An antibody binding at this site on a glutaredoxin domain-containing protein faced a mixed chemical problem. Hydrophobic side chains lay among acidic ones, across strands, helices and a long loop near the C-terminus, so covering the nonpolar surface risked cutting polar groups off from water.

The target sequence was: MKAVVYSKDACPFCVKAINLLNEKNADIEIIKIGVDISKEDMVARIQEQAGVEVQTVPQIFLDEVYIGGFTDLDAYFDKEGALSIDLSDMTL

The starting antibody Fv was: VH: QVQLVQSGAEVKKPGSSVKVSCKASGYTFTLFLIHWVRQAPGQGLEWIGVINPRDGKTAYNQKFKGRATITADKSTSTAYMELSSLRSEDTAVYYCARTPAVRPNGNRLMNVWGQGTLVTVSS VL: QIQLTQSPSSLSASVGDRVTITCSASSSVDYIYWYQQKPGKAPKAWIHKTSKLKSGVPSRFSGSGSGTDYTLTISSLQPEDFATYYCQQYYSGSWTFGGGTKVEIK

Predicted structure:
């Protein structure tokens, strides 16, 4: 599983996200705001790829699928179906 | 590398059933919905239905409800489509394809396709 | 259920020509997705969310539109662009495809 994590220094939730992904044996690519790209470029990329506007880090992709921040990543692994599309509700 | 590999071509008689497999590799199977799409000779693409491999729930094109059954096996990363009561007009190439299965992602693009499985229905 | 009507169903054009393919929805949709298919091959994802080229798609391709009317344009047709192009939408629980537009050498 390949993970892409938008991150910055001094970010407790970024550390939690990276630690969780390491625990799951993900192949992690870290993209640091202010080093690798601007915050504005991160916002634009996520808007283009996933259709959402987000201003914070961490932001996580798994296998090119946008997951969200740390809380979303934790729910993805810890809570069965929390982020999963429910096909019985096709109005999504 | 990400890929969907389908089972081989089949020749069937009218009234029988066919079950086509689609084995996923190179990605996390439960991150994507698996669609089935068919194409009759010289015709366009027709959506059959979709499964979420994480929970096994399905949705179908109403045209195929009652005849198509889509299933998935997480342990083998394989999806299946079974079509019953076959007729000559069911002769087509059957494709599997994936779209994201996670709600924050609004993309509905089928970005990876299987190679296709020719099903021929003849008397 | 939303119907997608592609026009023309086929066209004949020369290398270097500008080609425009239309996709009209029976009611308003948020986005159109485009696929390229060559004979004997599976469709390839080409354009997502109306206007966003998939990685590796040449910049001579573009997509536009909103509401019910969408287009795919090839600014200068190349030999490798001769294929059938399909539009696709998702709305209210169903994925549907247009009938396809075959682009042939004149």
């Amino acid at each position: 599983m390949k993970a892409v994590v938008y991150s910055k220094d001094a970010c407790p939730f970024c550390v939690k996200a990276i630690n969780l992904l390491n625990e799951k044996n993900a192949d992690i690519e870290i993209i640091k705001i202010g080093v690798d790209i601007s915050k504005e470029d991160m916002v634009a990329r996520i808007q283009e790829q996933a259709g959402v506007e987000v201003q914070t880090v961490p932001q996580i992709f798994l296998d090119e699928v946008y997951i969200g921040g740390f809380t979303d990543l934790d729910a993805y692994f810890d809570k069965e179906g929390a982020l999963s599309i429910d096909l019985s509700d096709m109005t999504l | 590398q990400v890929q969907l590999v389908q089972s081989g071509a089949e020749v069937k008689k009218p009234g029988s059933s066919v079950k086509v497999s689609c084995k996923a590799s190179g990605y996390t199977f439960t991150l994507f919905l698996i669609h089935w799409v068919r194409q009759a000779p010289g015709q366009g693409l027709e959506w059959i239905g979709v499964i979420n491999p994480r929970d096994g729930k399905t949705a179908y094109n109403q045209k195929f409800k009652g005849r198509a059954t889509i299933t998935a096996d997480k342990s083998t990363s394989t999806a299946y489509m079974e079509l019953s009561s076959l007729r000559s007009e069911d002769t087509a190439v059957y494709y599997c394809a994936r779209t994201p299965a996670v709600r924050p992602n609004g993309n509905r693009l089928m970005n990876v396709w299987g190679q296709g499985t020719l099903v021929t229905v003849s008397s | 259920q939303i119907q997608l009507t592609q026009s023309p169903s086929s066209l004949s054009a020369s290398v270097g020509d500008r080609v425009t393919i239309t996709c009209s929805a029976s009611s308003s949709v948020d986005y159109i997705y485009w696929y390229q298919q060559k004979p004997g091959k599976a469709p390839k994802a080409w354009i997502h969310k109306t206007s966003k080229l998939k990685s590796g798609v040449p910049s001579r391709f573009s997509g536009s539109g909103s509401g019910t009317d969408y287009t795919l344009t090839i600014s200068s047709l190349q030999p490798e662009d001769f294929a059938t192009y399909y539009c696709q939408q998702y709305y209210s629980g169903s994925w549907t495809f247009g009938g396809g537009t075959k682009v042939e050498i004149k």

Residues were numbered sequentially along each chain, and the binder's are marked VH or VL. All structures and effects reported here were predicted by a structural model, and although plausible, they were never verified by measurement. In each round, a script applied swaps to the parent sequence, meaning the best design up to that point.

## Round 1: VH V50W and VH P104V

With VH V50W and VH P104V, predicted binding dropped sharply. In the parent sequence, VH V50 in CDR-H2 lay against target L87, and VH P104 in CDR-H3 rested on target Y66. The variant could not be placed reliably on the target, so its contacts were unknown. Tryptophan may have crowded the leucine, or losing proline may have loosened CDR-H3.

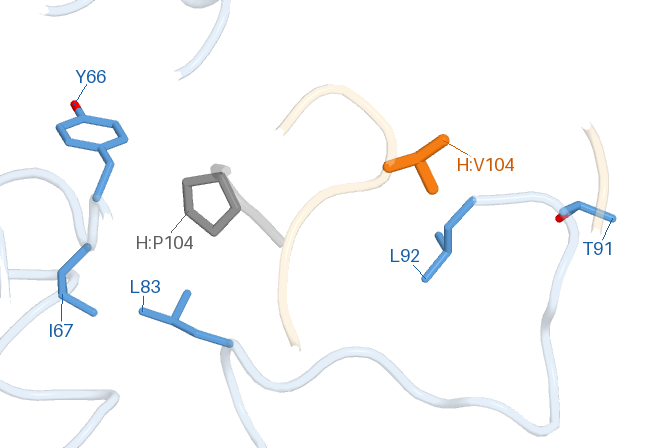
VH P104V is overlaid on the parent's pose near target Y66, I67 and L83, with the old side chain gray, the new one orange and target residues blue. These views use one predicted model apiece and draw its polar contacts as dashes; a bond that most other predictions lack is treated as absent in the text.

## Round 2: VH K57I

VH K57I was likely detrimental to binding, relative to the parent sequence. This CDR-H2 lysine had formed a salt bridge with target D86. No dependable pose emerged, but isoleucine could not have kept that pairing, and its neutrality may have left the repulsion between VH D55 and target D86 uncompensated.

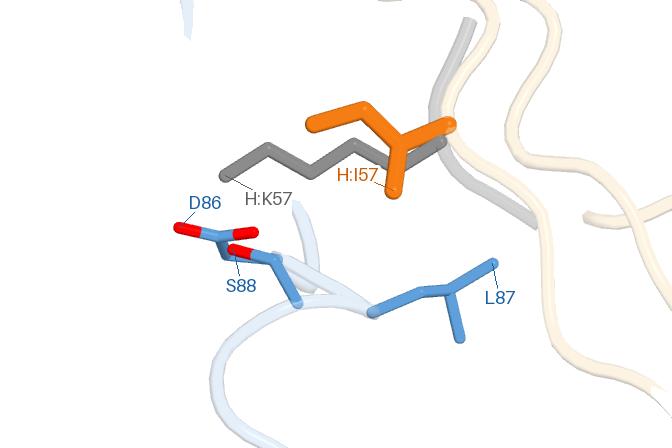
VH K57I is shown beside target D86, L87 and S88.

## Round 3: VH A101Y and VL S92V

Given VH A101Y and VL S92V, the variant was expected to bind far less well than the parent sequence. VH A101 in CDR-H3 had shared a backbone hydrogen bond with target I85, whereas VL S92 in CDR-L3 only grazed target M90. The new arrangement was uncertain. A bulky tyrosine could have forced the backbones apart, although the two swaps were not separated.

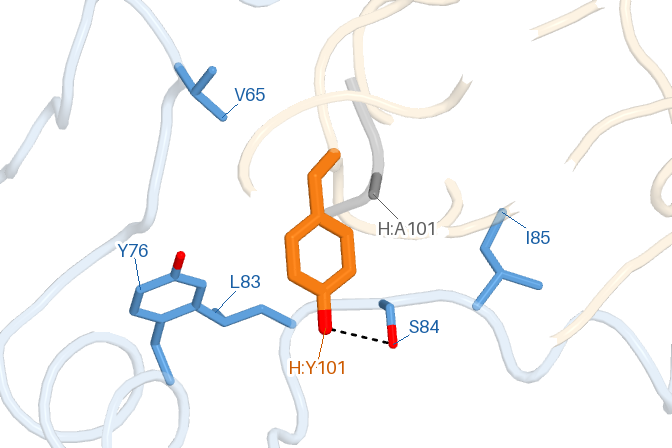
VH A101Y appears with target V65, L83 and I85.

## Round 4: VH P100A

Computed binding fell with VH P100A. This CDR-H3 proline had made only glancing contact with target V65 and I85, and the alanine's position was unresolved, so contacts did not explain the loss. Because its ring restricts backbone rotation, proline may have helped to shape the loop.

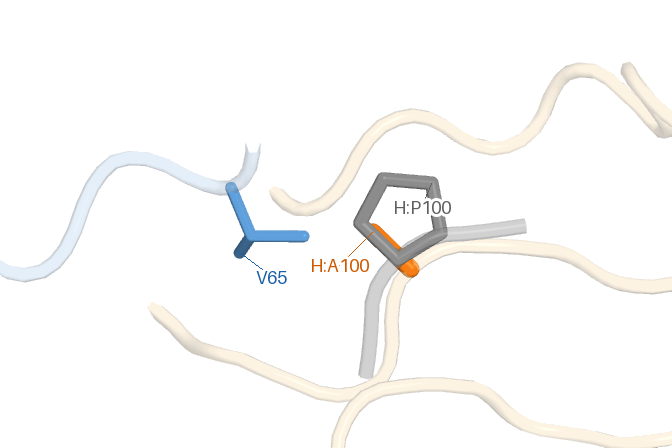
VH P100A is drawn next to target V65.

## Round 5: VH F32Y and VH V102N

Together, VH F32Y and VH V102N were predicted to be severely detrimental to binding. VH F32 in CDR-H1 had covered target V65, while VH V102 in CDR-H3 nestled among target V65, I67 and L83. Both swaps brought polar groups to a nonpolar patch, plausibly at a cost in desolvation, but no trustworthy structure was available to confirm this.

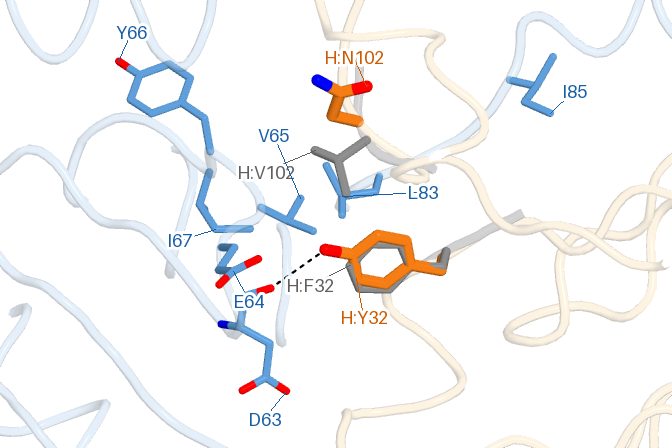
VH V102N and VH F32Y are shown with target V65, I67 and L83.

## Round 6: VH R54Y and VH P104V

The variant carrying VH R54Y and VH P104V was expected to fall far short of the parent sequence in binding. VH R54 in CDR-H2 had leaned on target Y76 and hydrogen-bonded to its backbone, and VH P104 had met target Y66. With the new pose undetermined, the loss of arginine's reach and the loss of proline's rigidity both remained possible causes.

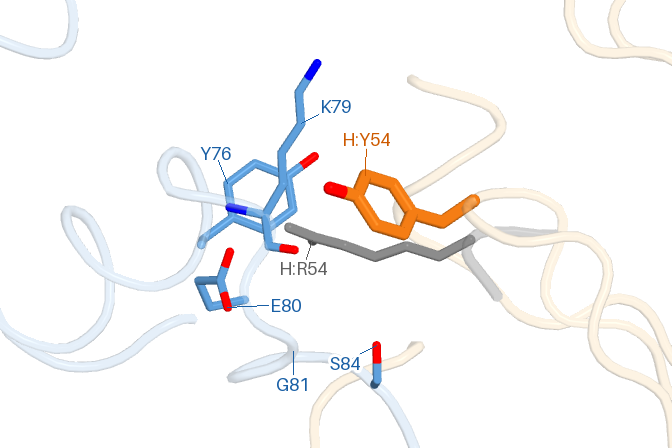
VH R54Y appears near target Y76, E80 and S84.

## Round 7: VH F32N and VL Y90W

With VH F32N and VL Y90W, modelled binding declined steeply. The VH F32 ring had lain on target V65, and VL Y90 in CDR-L3 had just brushed target M90. The variant's contacts could not be assigned. A small, polar asparagine was probably a poor partner for the valine, though the larger tryptophan may also have interfered.

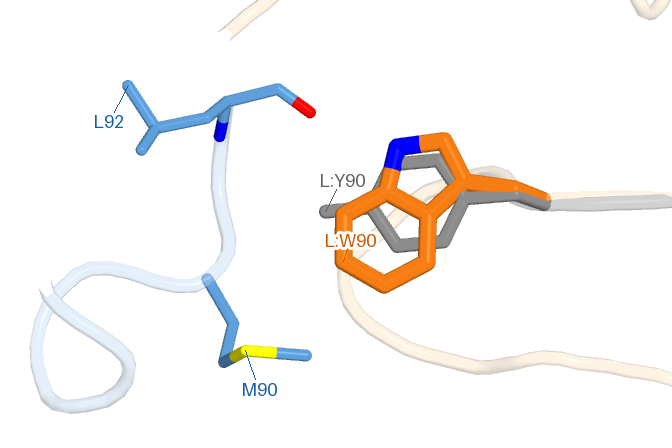
VL Y90W is superimposed on the parent's pose beside target M90 and L92.

## Round 8: VH R54Y and VH R103I

VH R54Y with VH R103I was likely very harmful to binding. VH R103 in CDR-H3 had stretched along target L83 and I85, with a backbone hydrogen bond to the former. No reliable complex was obtained. The shorter, branched isoleucine may have fitted poorly, but disruption of the VH R54 contact with target Y76 was an equally possible cause.

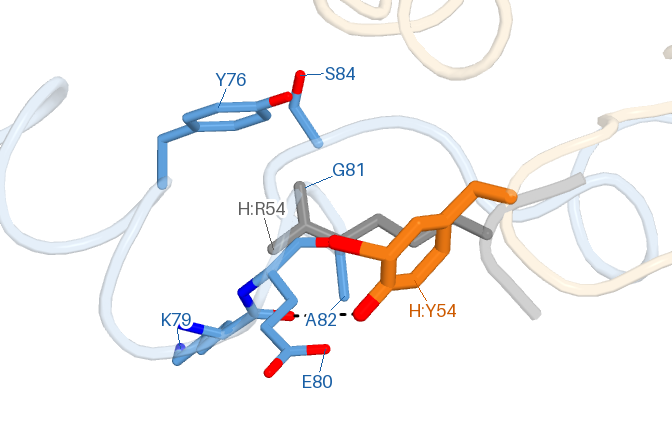
VH R54Y is drawn with target Y76, G81, A82 and S84.

## Round 9: VH N105V

Given VH N105V, the variant was expected to bind less well than the parent sequence. The CDR-H3 asparagine had only skimmed target A50, V65 and Y66, and the valine could not be located with confidence. Such light contacts explained little, although the position may have preferred a polar or less obstructive side chain.

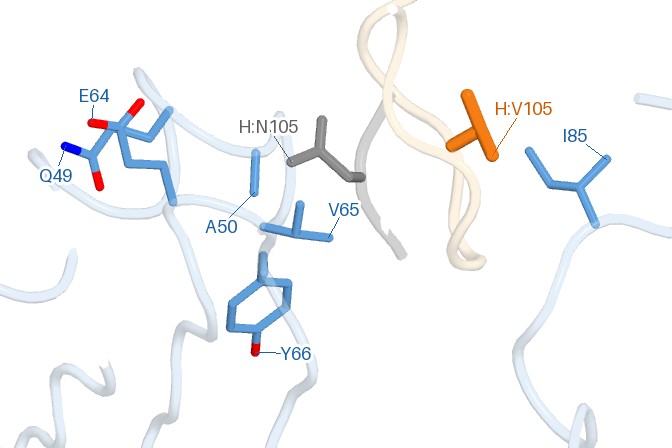
VH N105V is shown among target A50, V65 and Y66.

## Round 10: VH L33K

Predicted binding dropped heavily with VH L33K. This CDR-H1 leucine had joined VH V50 and VH N52 around target L87. The variant had no well-defined pose, but a reasonable inference was that a charged amine was costly to bury beside a leucine.

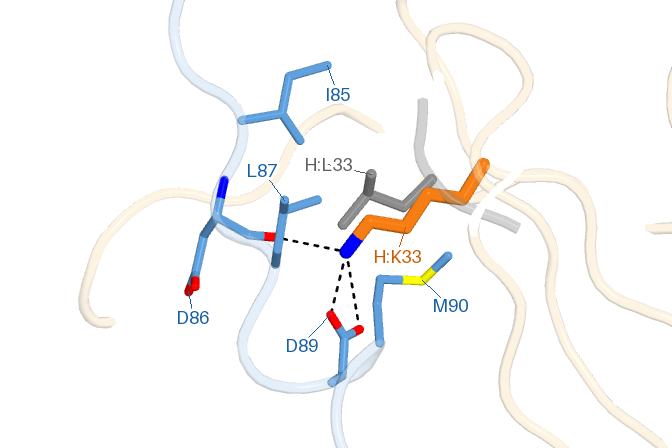
VH L33K appears beside target I85, D86 and L87.

## Round 11: VH N52L and VH P104W

The combination of VH N52L and VH P104W was predicted to impair binding greatly. VH N52 in CDR-H2 had hydrogen-bonded to target S84 and the backbone of target I85, which a leucine side chain cannot do. Tryptophan meanwhile replaced the compact proline at target Y66. The resulting geometry was unclear, and either swap could have been responsible.

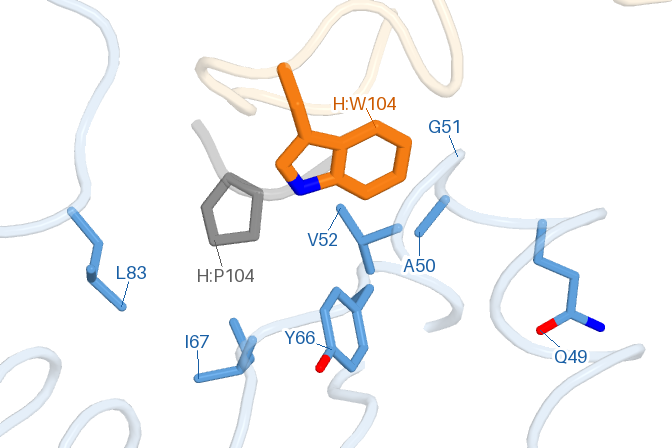
VH P104W is laid onto the parent's pose near target V52, Y66 and I67.

## Round 12: VH P104H

With VH P104H alone, the variant was expected to trail the parent sequence in binding by a wide margin. Although the histidine's contacts were unresolved, this round isolated the position facing target Y66. Proline probably supplied both a compact surface and a constrained backbone, consistent with the losses in the paired valine and tryptophan variants.

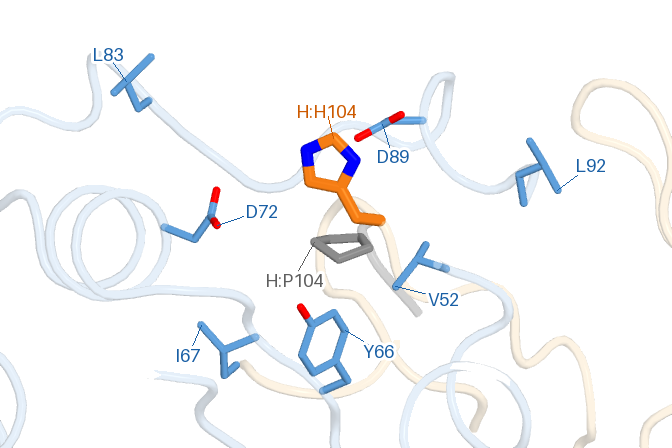
VH P104H is shown with target Y66, I67 and L83.

## Round 13: VH V102I and VH R103K

Given VH V102I and VH R103K, predicted binding rose. VH I102, one carbon larger than valine, retained target V65, I67 and L83 and also reached target Y76. VH K103 preserved the arginine's contacts, while adding packing against target S84 and a hydrogen bond to the backbone of target A82.

Elsewhere, VH P104 met target I67, and the framework residue VL H48 hydrogen-bonded to the backbone of target E48. VH R54 lost its bond to the target Y76 backbone but settled against target G81. Fuller hydrophobic packing and the new polar contacts may both have helped, so neither swap could take sole credit. Both were carried into the new parent sequence.

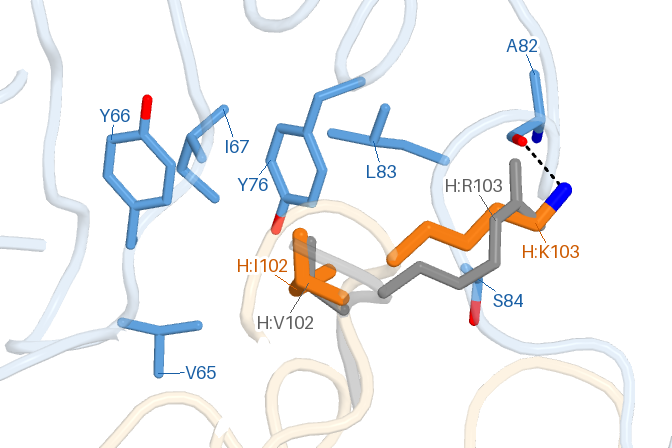
VH V102I and VH R103K appear with target V65, I67, Y76, A82 and L83.

## Round 14: VH N105D

VH N105D was predicted to be strongly beneficial for binding, relative to the updated parent sequence. Where asparagine had scarcely reached target A50, V65 and Y66, aspartate packed against them and hydrogen-bonded to the target Y66 backbone. VH R98 also gained a salt bridge with target E64, and VH P100 closed onto target V65.

Aspartate is about the size of asparagine but is a stronger hydrogen-bond acceptor, so it may have anchored CDR-H3 to a backbone NH, an option that valine had lacked. The swap was kept in the parent sequence.

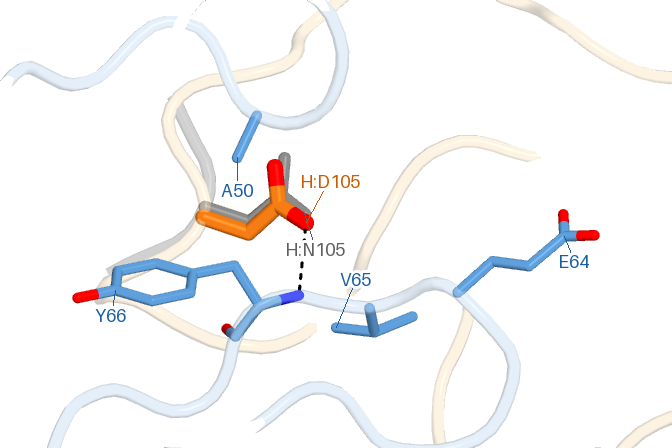
VH N105D is drawn among target A50, E64, V65 and Y66.

## Round 15: VH D105G and VL G93S

With VH D105G and VL G93S, computed binding fell sharply. VH G105 lost the aspartate's packing and hydrogen bond, and only grazed target A50 and V52. VL S93 in CDR-L3 stayed peripheral, brushing target L92 where glycine had also skimmed target M90 and T91.

Hydrogen bonds from VH G106 to target A50 and from VL K49 to target G51 disappeared too, as did the packing of VH P104 on target I67. This pattern suggested that removing the aspartate unseated the loop, though a contribution from the VL swap could not be excluded.

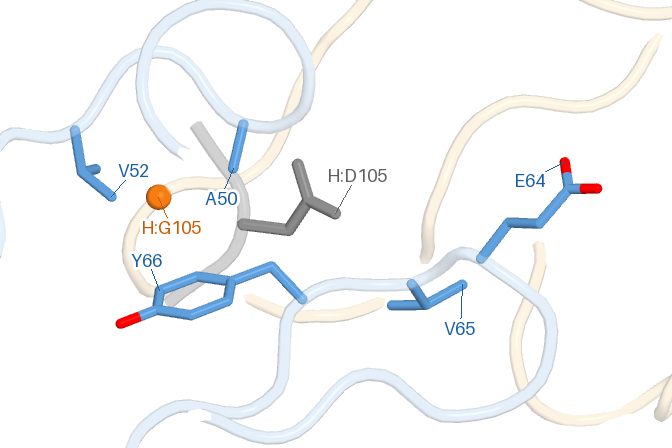
VH D105G is shown near target A50, V52 and Y66.

## Round 16: VH A101L

Given VH A101L, the variant was expected to bind far more weakly than the parent sequence. The alanine's backbone had paired with that of target I85, whereas the leucine variant found no convincing pose. As with tyrosine earlier, a larger side chain probably did not fit where the two backbones approached so closely.

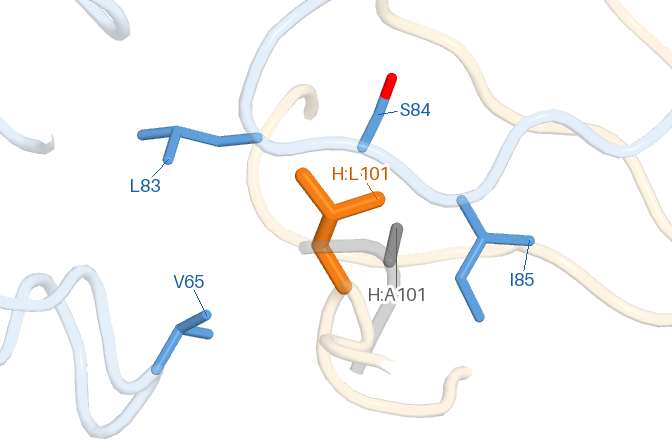
VH A101L appears with target V65, L83, S84 and I85.

## The preferred design and the demands of the site

The best design was that of round 14, which combined VH V102I, VH R103K and VH N105D and was predicted to bind far better than the starting Fv.

Its sequence was: VH: QVQLVQSGAEVKKPGSSVKVSCKASGYTFTLFLIHWVRQAPGQGLEWIGVINPRDGKTAYNQKFKGRATITADKSTSTAYMELSSLRSEDTAVYYCARTPAIKPDGNRLMNVWGQGTLVTVSS VL: QIQLTQSPSSLSASVGDRVTITCSASSSVDYIYWYQQKPGKAPKAWIHKTSKLKSGVPSRFSGSGSGTDYTLTISSLQPEDFATYYCQQYYSGSWTFGGGTKVEIK

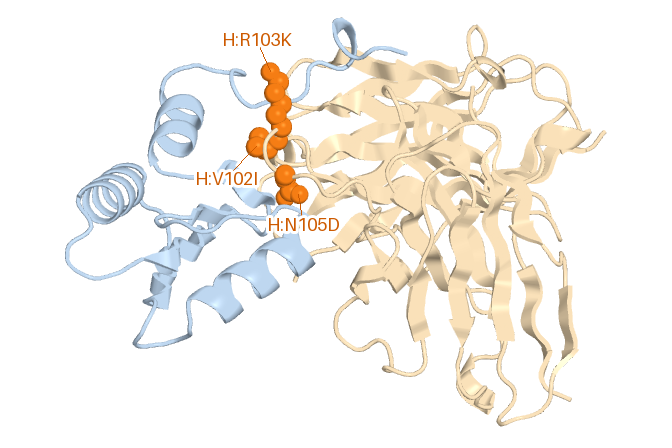
The whole final complex is shown with the target pale blue, the binder pale orange and the side chains that differ from the start as orange spheres.

The predictions favored an interface centred on CDR-H3, combining hydrophobic packing with hydrogen bonds to the target's backbone. They preferred prolines at VH 100 and 104, a small alanine at VH 101, and aspartate at VH 105 to engage target Y66. Isoleucine at VH 102 and lysine at VH 103 were favored as a pair, the first covering target V65, I67, Y76 and L83 and the second following the target's long loop.

Around this core, the favored design kept nonpolar residues at VH 32, 33 and 50, hydrogen-bonding side chains at VH 52 and 54, and a positive charge at VH 57 opposite target D86. The evidence for VH 32, 50, 52 and 54 was less direct, since they changed only in paired swaps. The predictions argued most clearly against bulk at VH 101, lysine at VH 33, valine at VH 105, and the loss of either CDR-H3 proline or the VH K57 salt bridge.